Worked Problems on a Nanobody Against HypA

The target is the hydrogenase maturation factor HypA from Clostridia, and the binder is a nanobody.

Target sequence: MHEMSLMQSIFEQLETEIKKRELTKVSAVKLAVGQLTAAVPSALEFCFEYFAKDTVCEGAELIIEEVPAKGYCHDCEQEFAIDKRFICPKCNSTNTETISGRELYIDYITVDS

Starting binder sequence: EVQLVESGGGLVQPGGSLRLSCAASGFTISNAFMAWFRQAPGKEREGVSGIDGDDGTTYYADSVKGRFTISSDNAKNTVYLQMNSLRPEDTAVYYCARGRGILLKHLSPSAYEYWGKGTLVTVSS

Every structure and outcome below is computed, not measured, so experiments could tell a different story.

1. Q: Does D55L, in the binder's CDR2, strengthen or weaken the complex with the target? A: Strengthens it, by a large predicted margin. In the starting design, the binder's Asp55 makes no steady contact with the target. Leu55 packs against the target's Arg21, on a helix, and the binder's Ile102 also gains contact with the target's Glu17. A likely reason is that leucine's greasy side chain can rest on the carbon-rich part of arginine's. D55L is carried forward, and this mutant becomes the incumbent.

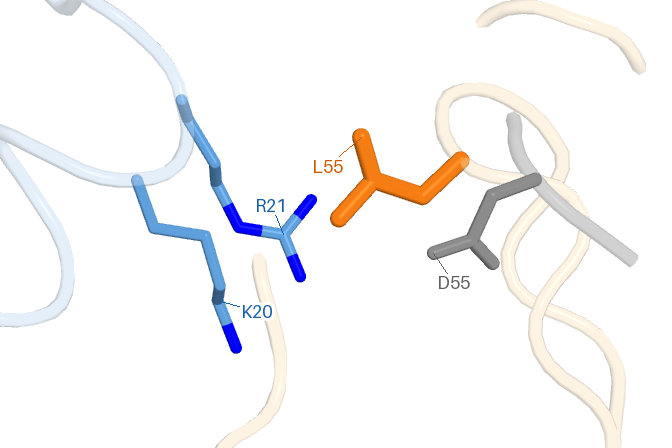
Close-up of D55L beside the target's Lys20 and Arg21, with the old side chain in gray, the new one in orange and the target's residues in blue. The close-ups each come from a single predicted structure, whose polar contacts are dashed; the discussion ignores those that don't recur across predictions.

2. Q: Would you expect P109V, in CDR3, to loosen this binder's hold on the target? A: No, the predicted hold is about unchanged. Neither Pro109 nor Val109 has a steady contact with the target, so the swap probably changes little that the target can feel. The incumbent keeps Pro109.

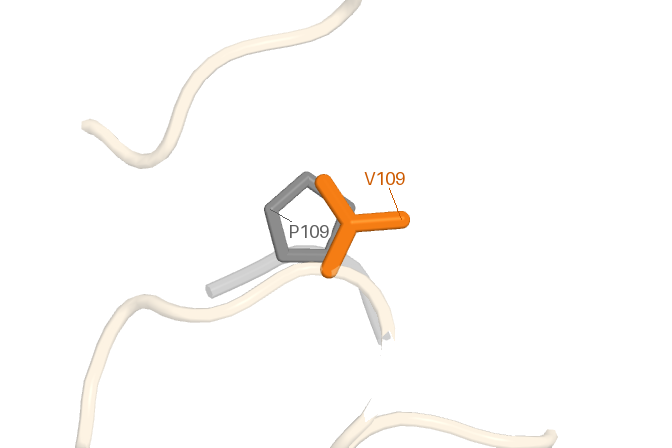
Close-up of P109V, with no target residue near enough to be drawn.

3. Q: Is the R100F variant, changed in CDR3, a stronger or weaker binder than the running best? A: Neither; it is predicted to be about on par with it. The binder's Arg100 packs on the target's Tyr108, in a strand, and Phe100 does the same. Both side chains are large enough to cover an aromatic ring, which may be why the positive charge is not missed. The incumbent keeps Arg100.

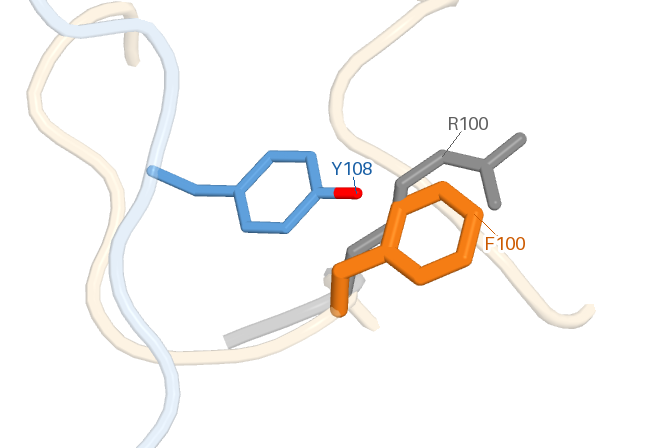
Close-up of R100F beside the target's Tyr108.

4. Q: Is D52L/L104I, one edit in CDR2 and one in CDR3, harmful or helpful to the complex with the target? A: Harmful, with a large predicted loss. In the incumbent, the binder's Asp52 forms a salt bridge with the target's Arg21. Leu104 packs on the target's Glu17 and Ile106, while its backbone hydrogen-bonds with the backbone of Asp107. With both edits in place, the model finds no dependable placement for the binder. Leucine cannot replace the lost charge at position 52, which may contribute, but this mutant cannot divide the blame. Neither edit is kept.

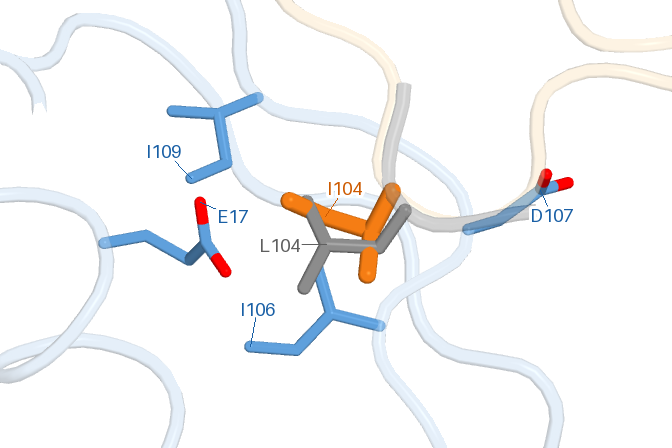
Close-up of L104I from the D52L/L104I mutant, beside the target's Glu17, Ile106, Asp107 and Ile109.

5. Q: Does F33R/G101W, pairing a CDR1 edit with a CDR3 edit, strengthen or weaken the complex with the target? A: Weakens it, by a large predicted margin. The binder's Phe33 packs on the target's Arg21, and Gly101 makes only slight contact with Ile109 and Thr110. The double mutant has no trustworthy predicted pose. Arg33 would bring a positive charge towards another one, and Trp101 adds much bulk; either could be at fault, and the pair does not say which. The incumbent stands.

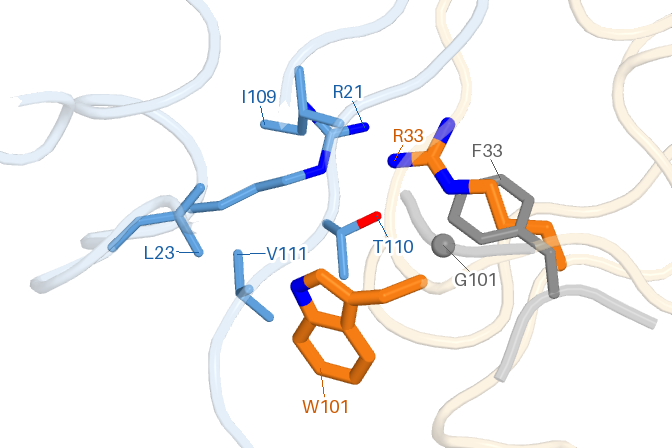
Close-up of F33R/G101W beside the target's Arg21, Leu23, Ile109, Thr110 and Val111.

6. Q: Would you expect L55D/I102V, in CDR2 and CDR3, to loosen this binder's hold on the target? A: Yes, it loosens greatly in the prediction. Leu55 gives up its packing on the target's Arg21, and Asp55 merely grazes Lys20. Ile102 had packed on Glu17, Arg21, Leu23 and Ile109; Val102 keeps only Arg21, along with the backbone hydrogen bond to Ile109. Less nonpolar contact at both positions plausibly explains the loss, though their shares are unknown. Both edits are dropped.

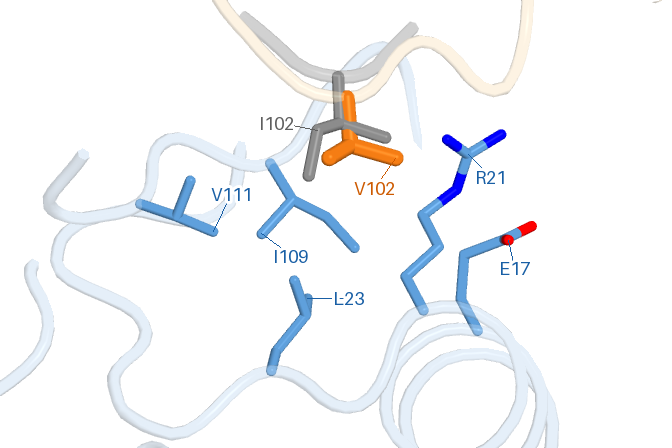
Close-up of I102V from the L55D/I102V mutant, beside the target's Glu17, Arg21, Leu23, Ile109 and Val111.

7. Q: Is the F33D/D54E variant, changed in CDR1 and CDR2, a stronger or weaker binder than the running best? A: Stronger, by a plain predicted margin. Phe33 had packed on the target's Arg21, whereas Asp33 has no steady contact. Glu54 keeps the salt bridge that Asp54 made with Arg21, and Ile102 loses its touch on Glu17. On balance contacts are lost, so they do not explain the gain, and credit cannot be split between the edits. Both are carried forward in the new incumbent, alongside Leu55.

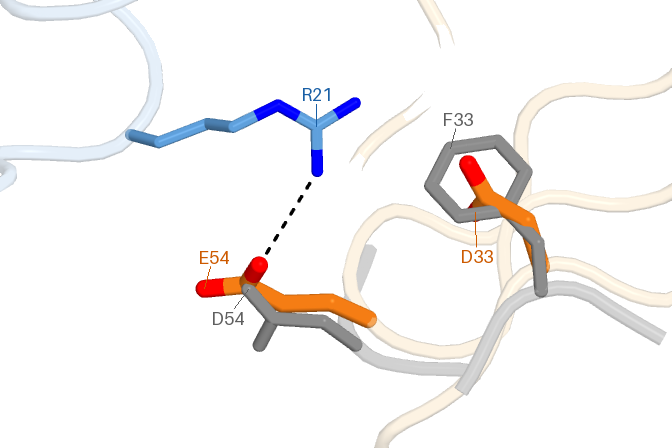
Close-up of F33D/D54E beside the target's Arg21.

8. Q: Is A111L, near the end of CDR3, harmful or helpful to the complex with the target? A: Harmful, with a large predicted loss. Ala111 lightly touches the target's Tyr108; Leu111 packs on both Asp107 and Tyr108. The binder's His106 also gains contacts with Tyr105, Ile106 and Asp107. Yet Ile102 no longer packs on Ile109, Leu104 loses its backbone hydrogen bond with Asp107, and Lys105 leaves Tyr105. The larger side chain may be forcing the loop out of a better fit. Ala111 stays.

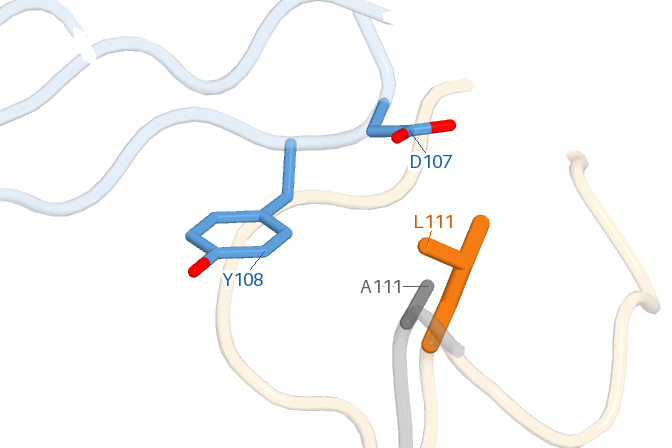
Close-up of A111L beside the target's Asp107 and Tyr108.

9. Q: Does L103Y, in the middle of CDR3, strengthen or weaken the complex with the target? A: Weakens it, by a large predicted margin. Leu103 packs on the target's Tyr108, but with Tyr103 the model cannot place the binder with confidence. Tyrosine is bulkier than leucine and may not fit here, though without a reliable pose that remains a guess. The incumbent keeps Leu103.

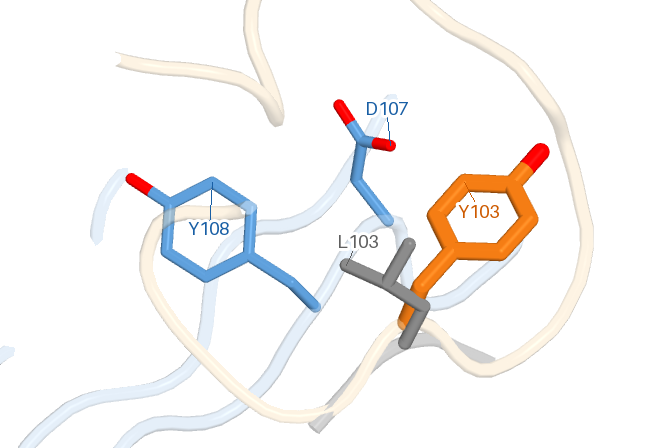
Close-up of L103Y beside the target's Asp107 and Tyr108.

10. Q: Would you expect D52P, in CDR2, to loosen this binder's hold on the target? A: Yes, it loosens greatly in the prediction. Asp52's salt bridge with the target's Arg21 disappears, and Pro52 makes no steady contact. Leu55 also loses its packing on Lys20 and Arg21. A new hydrogen bond from the binder's Ser110 to Glu65 does not make up for this. The likeliest reason is that uncharged proline cannot pair with arginine. Asp52 stays.

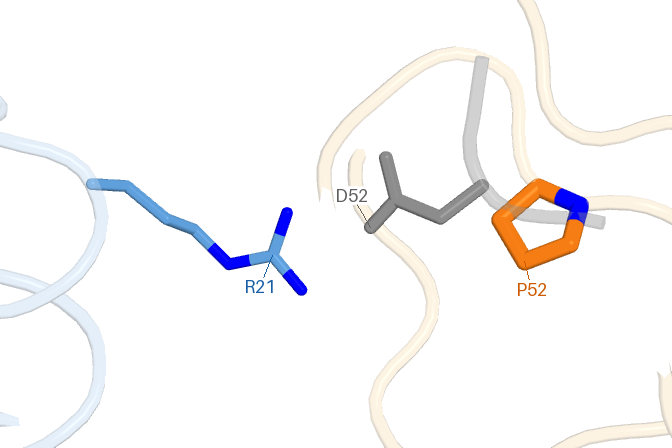
Close-up of D52P beside the target's Arg21.

11. Q: Is the L55D variant, changed in CDR2, a stronger or weaker binder than the running best? A: Weaker, by a large predicted margin. Leu55 packs on the target's Lys20 and Arg21, while Asp55 only brushes Lys20. This edit was seen earlier beside I102V; here it is alone, and it is enough to cause a large loss. The missing nonpolar contact probably matters more than any attraction between aspartate and these basic residues. Leu55 stays.

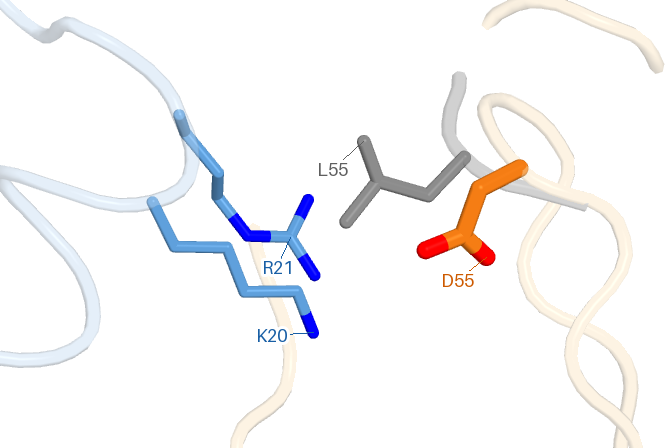
Close-up of L55D beside the target's Lys20 and Arg21.

12. Q: Is L103A, in CDR3, harmful or helpful to the complex with the target? A: Helpful, with a plain predicted gain. Leu103 had packed on the target's Tyr108; Ala103 only skims Asp107 and Tyr108. Elsewhere, the binder's Glu54 now packs on Arg21, and Ser108 and Ser110 each hydrogen-bond to Asp107. The smaller side chain may let the loop settle closer, giving up one contact for several. L103A is carried forward, and this mutant is the new incumbent.

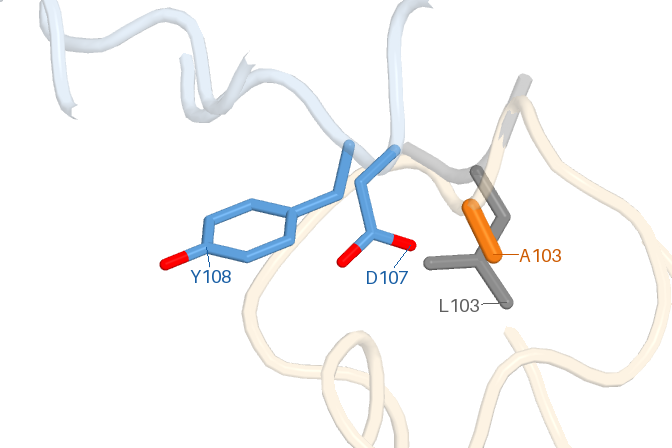
Close-up of L103A beside the target's Asp107 and Tyr108.

13. Q: Does G101D/I102V, a pair of neighbours in CDR3, strengthen or weaken the complex with the target? A: Weakens it, by a large predicted margin. Asp101 packs on the target's Thr110 and Val111, and its side chain hydrogen-bonds to the backbone of Val111. Val102 keeps Arg21, Ile109 and the backbone hydrogen bond, but loses Leu23. Glu54 and Leu55 both stop packing on Arg21. The new contacts may cost more at Arg21 than they return, and the two edits cannot be separated. Neither is kept.

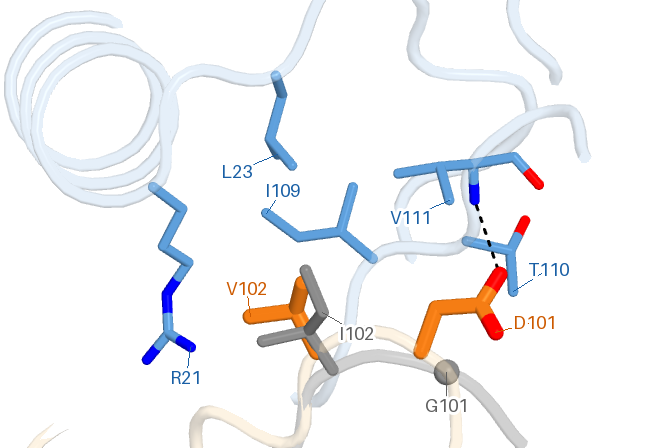
Close-up of G101D/I102V beside the target's Arg21, Leu23, Ile109, Thr110 and Val111.

14. Q: Would you expect I102G, in CDR3, to loosen this binder's hold on the target? A: Yes, it loosens greatly in the prediction. Ile102 packs on the target's Arg21, Leu23 and Ile109, and its backbone hydrogen-bonds with that of Ile109. With Gly102, no dependable pose remains. Glycine has no side chain to fill the nonpolar contact, which probably accounts for much of the loss. Ile102 stays.

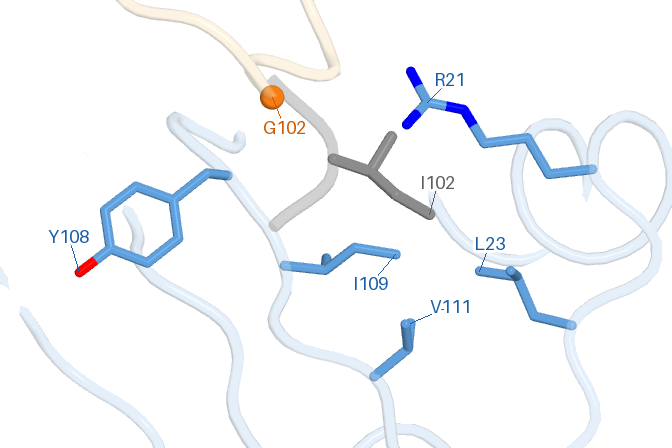
Close-up of I102G beside the target's Arg21, Leu23, Tyr108, Ile109 and Val111.

15. Q: Is the A111L variant, now tested with Ala103 in place, a stronger or weaker binder than the running best? A: Weaker, again by a large predicted margin. Ala111 packs on the target's Tyr108, and Leu111 reaches Asp107 as well. In exchange, Glu54 loses its packing on Arg21, Leu104 its packing on Ile109, and Ser108 its hydrogen bond to Asp107. As before, the extra bulk seems to disturb its surroundings, so trimming position 103 does not make room for it. Ala111 stays.

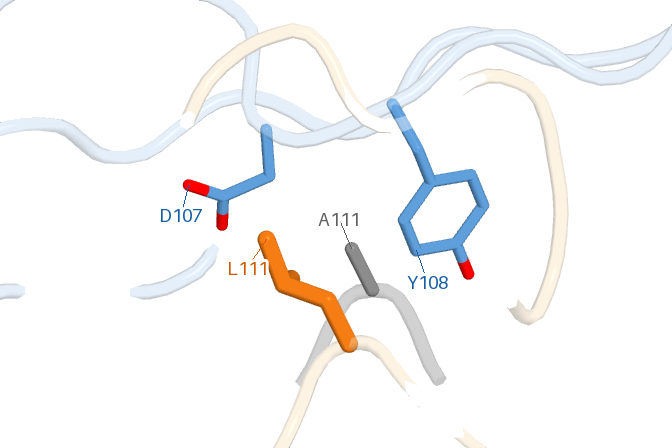
Close-up of A111L beside the target's Asp107 and Tyr108, in the binder carrying Ala103.

16. Q: Is P109V, in CDR3, harmful or helpful to the complex with the target when tried on this newer incumbent? A: Neither; it is predicted to be roughly neutral, as it was on the earlier one. Proline and valine alike make no steady contact with the target here, which fits the lack of effect. Pro109 stays.

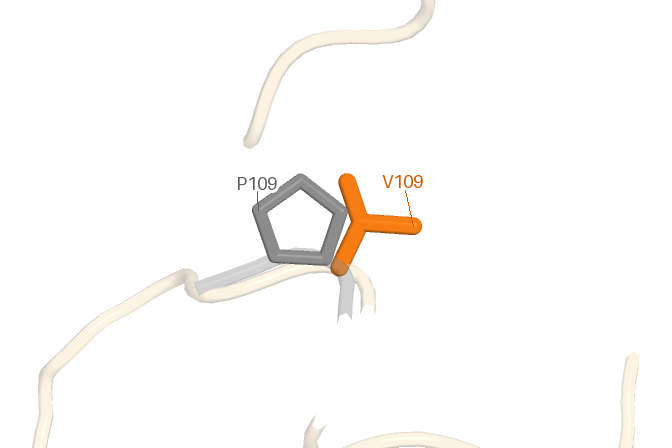
Close-up of P109V in the later binder, with no target residue near enough to be drawn.

The overall best is the L103A mutant, which carries D55L, F33D, D54E and L103A and is predicted to be far better than the starting design.

Final binder sequence: EVQLVESGGGLVQPGGSLRLSCAASGFTISNADMAWFRQAPGKEREGVSGIDGELGTTYYADSVKGRFTISSDNAKNTVYLQMNSLRPEDTAVYYCARGRGIALKHLSPSAYEYWGKGTLVTVSS

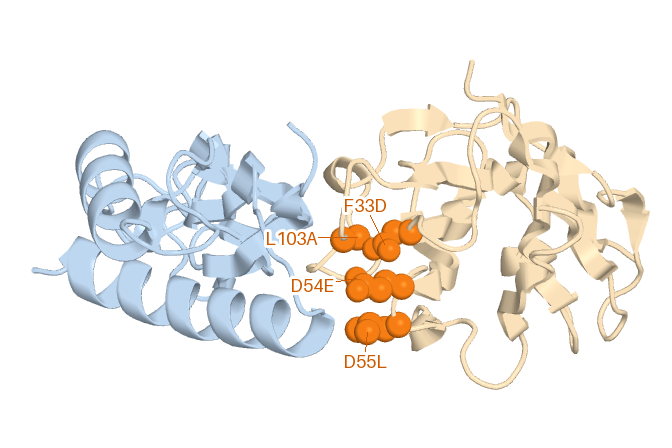
The whole final complex, with the target in pale blue, the binder in pale orange and the side chains that differ from the start as orange spheres.

What does this target want from a binder? Around the target's Arg21, the predictions favor acids at positions 52 and 54 with a nonpolar leucine at 55. Losing Asp52's charge is costly even as a single edit, and so is returning Leu55 to aspartate. Asp33 and Glu54 arrived together, so their separate worth is unknown.

Along the target's strand from Tyr105 to Thr110, the predictions favor a CDR3 that fits closely. Position 102 needs a bulky nonpolar side chain: glycine fails alone, while valine fails only in company, so its own cost is unsettled. Position 103 does best with small alanine, and 111 should also stay alanine. Leu104 and Lys105 hold Asp107 through their backbones, helped by Ser108 and Ser110, but L104I was never tested alone. Position 100 accepts arginine or phenylalanine against Tyr108, and 109 tolerates change.

The predictions advise against bulk at 103 or 111, and against giving up charge at 52. Replacing Gly101 also looks risky, though both attempts came with a second edit.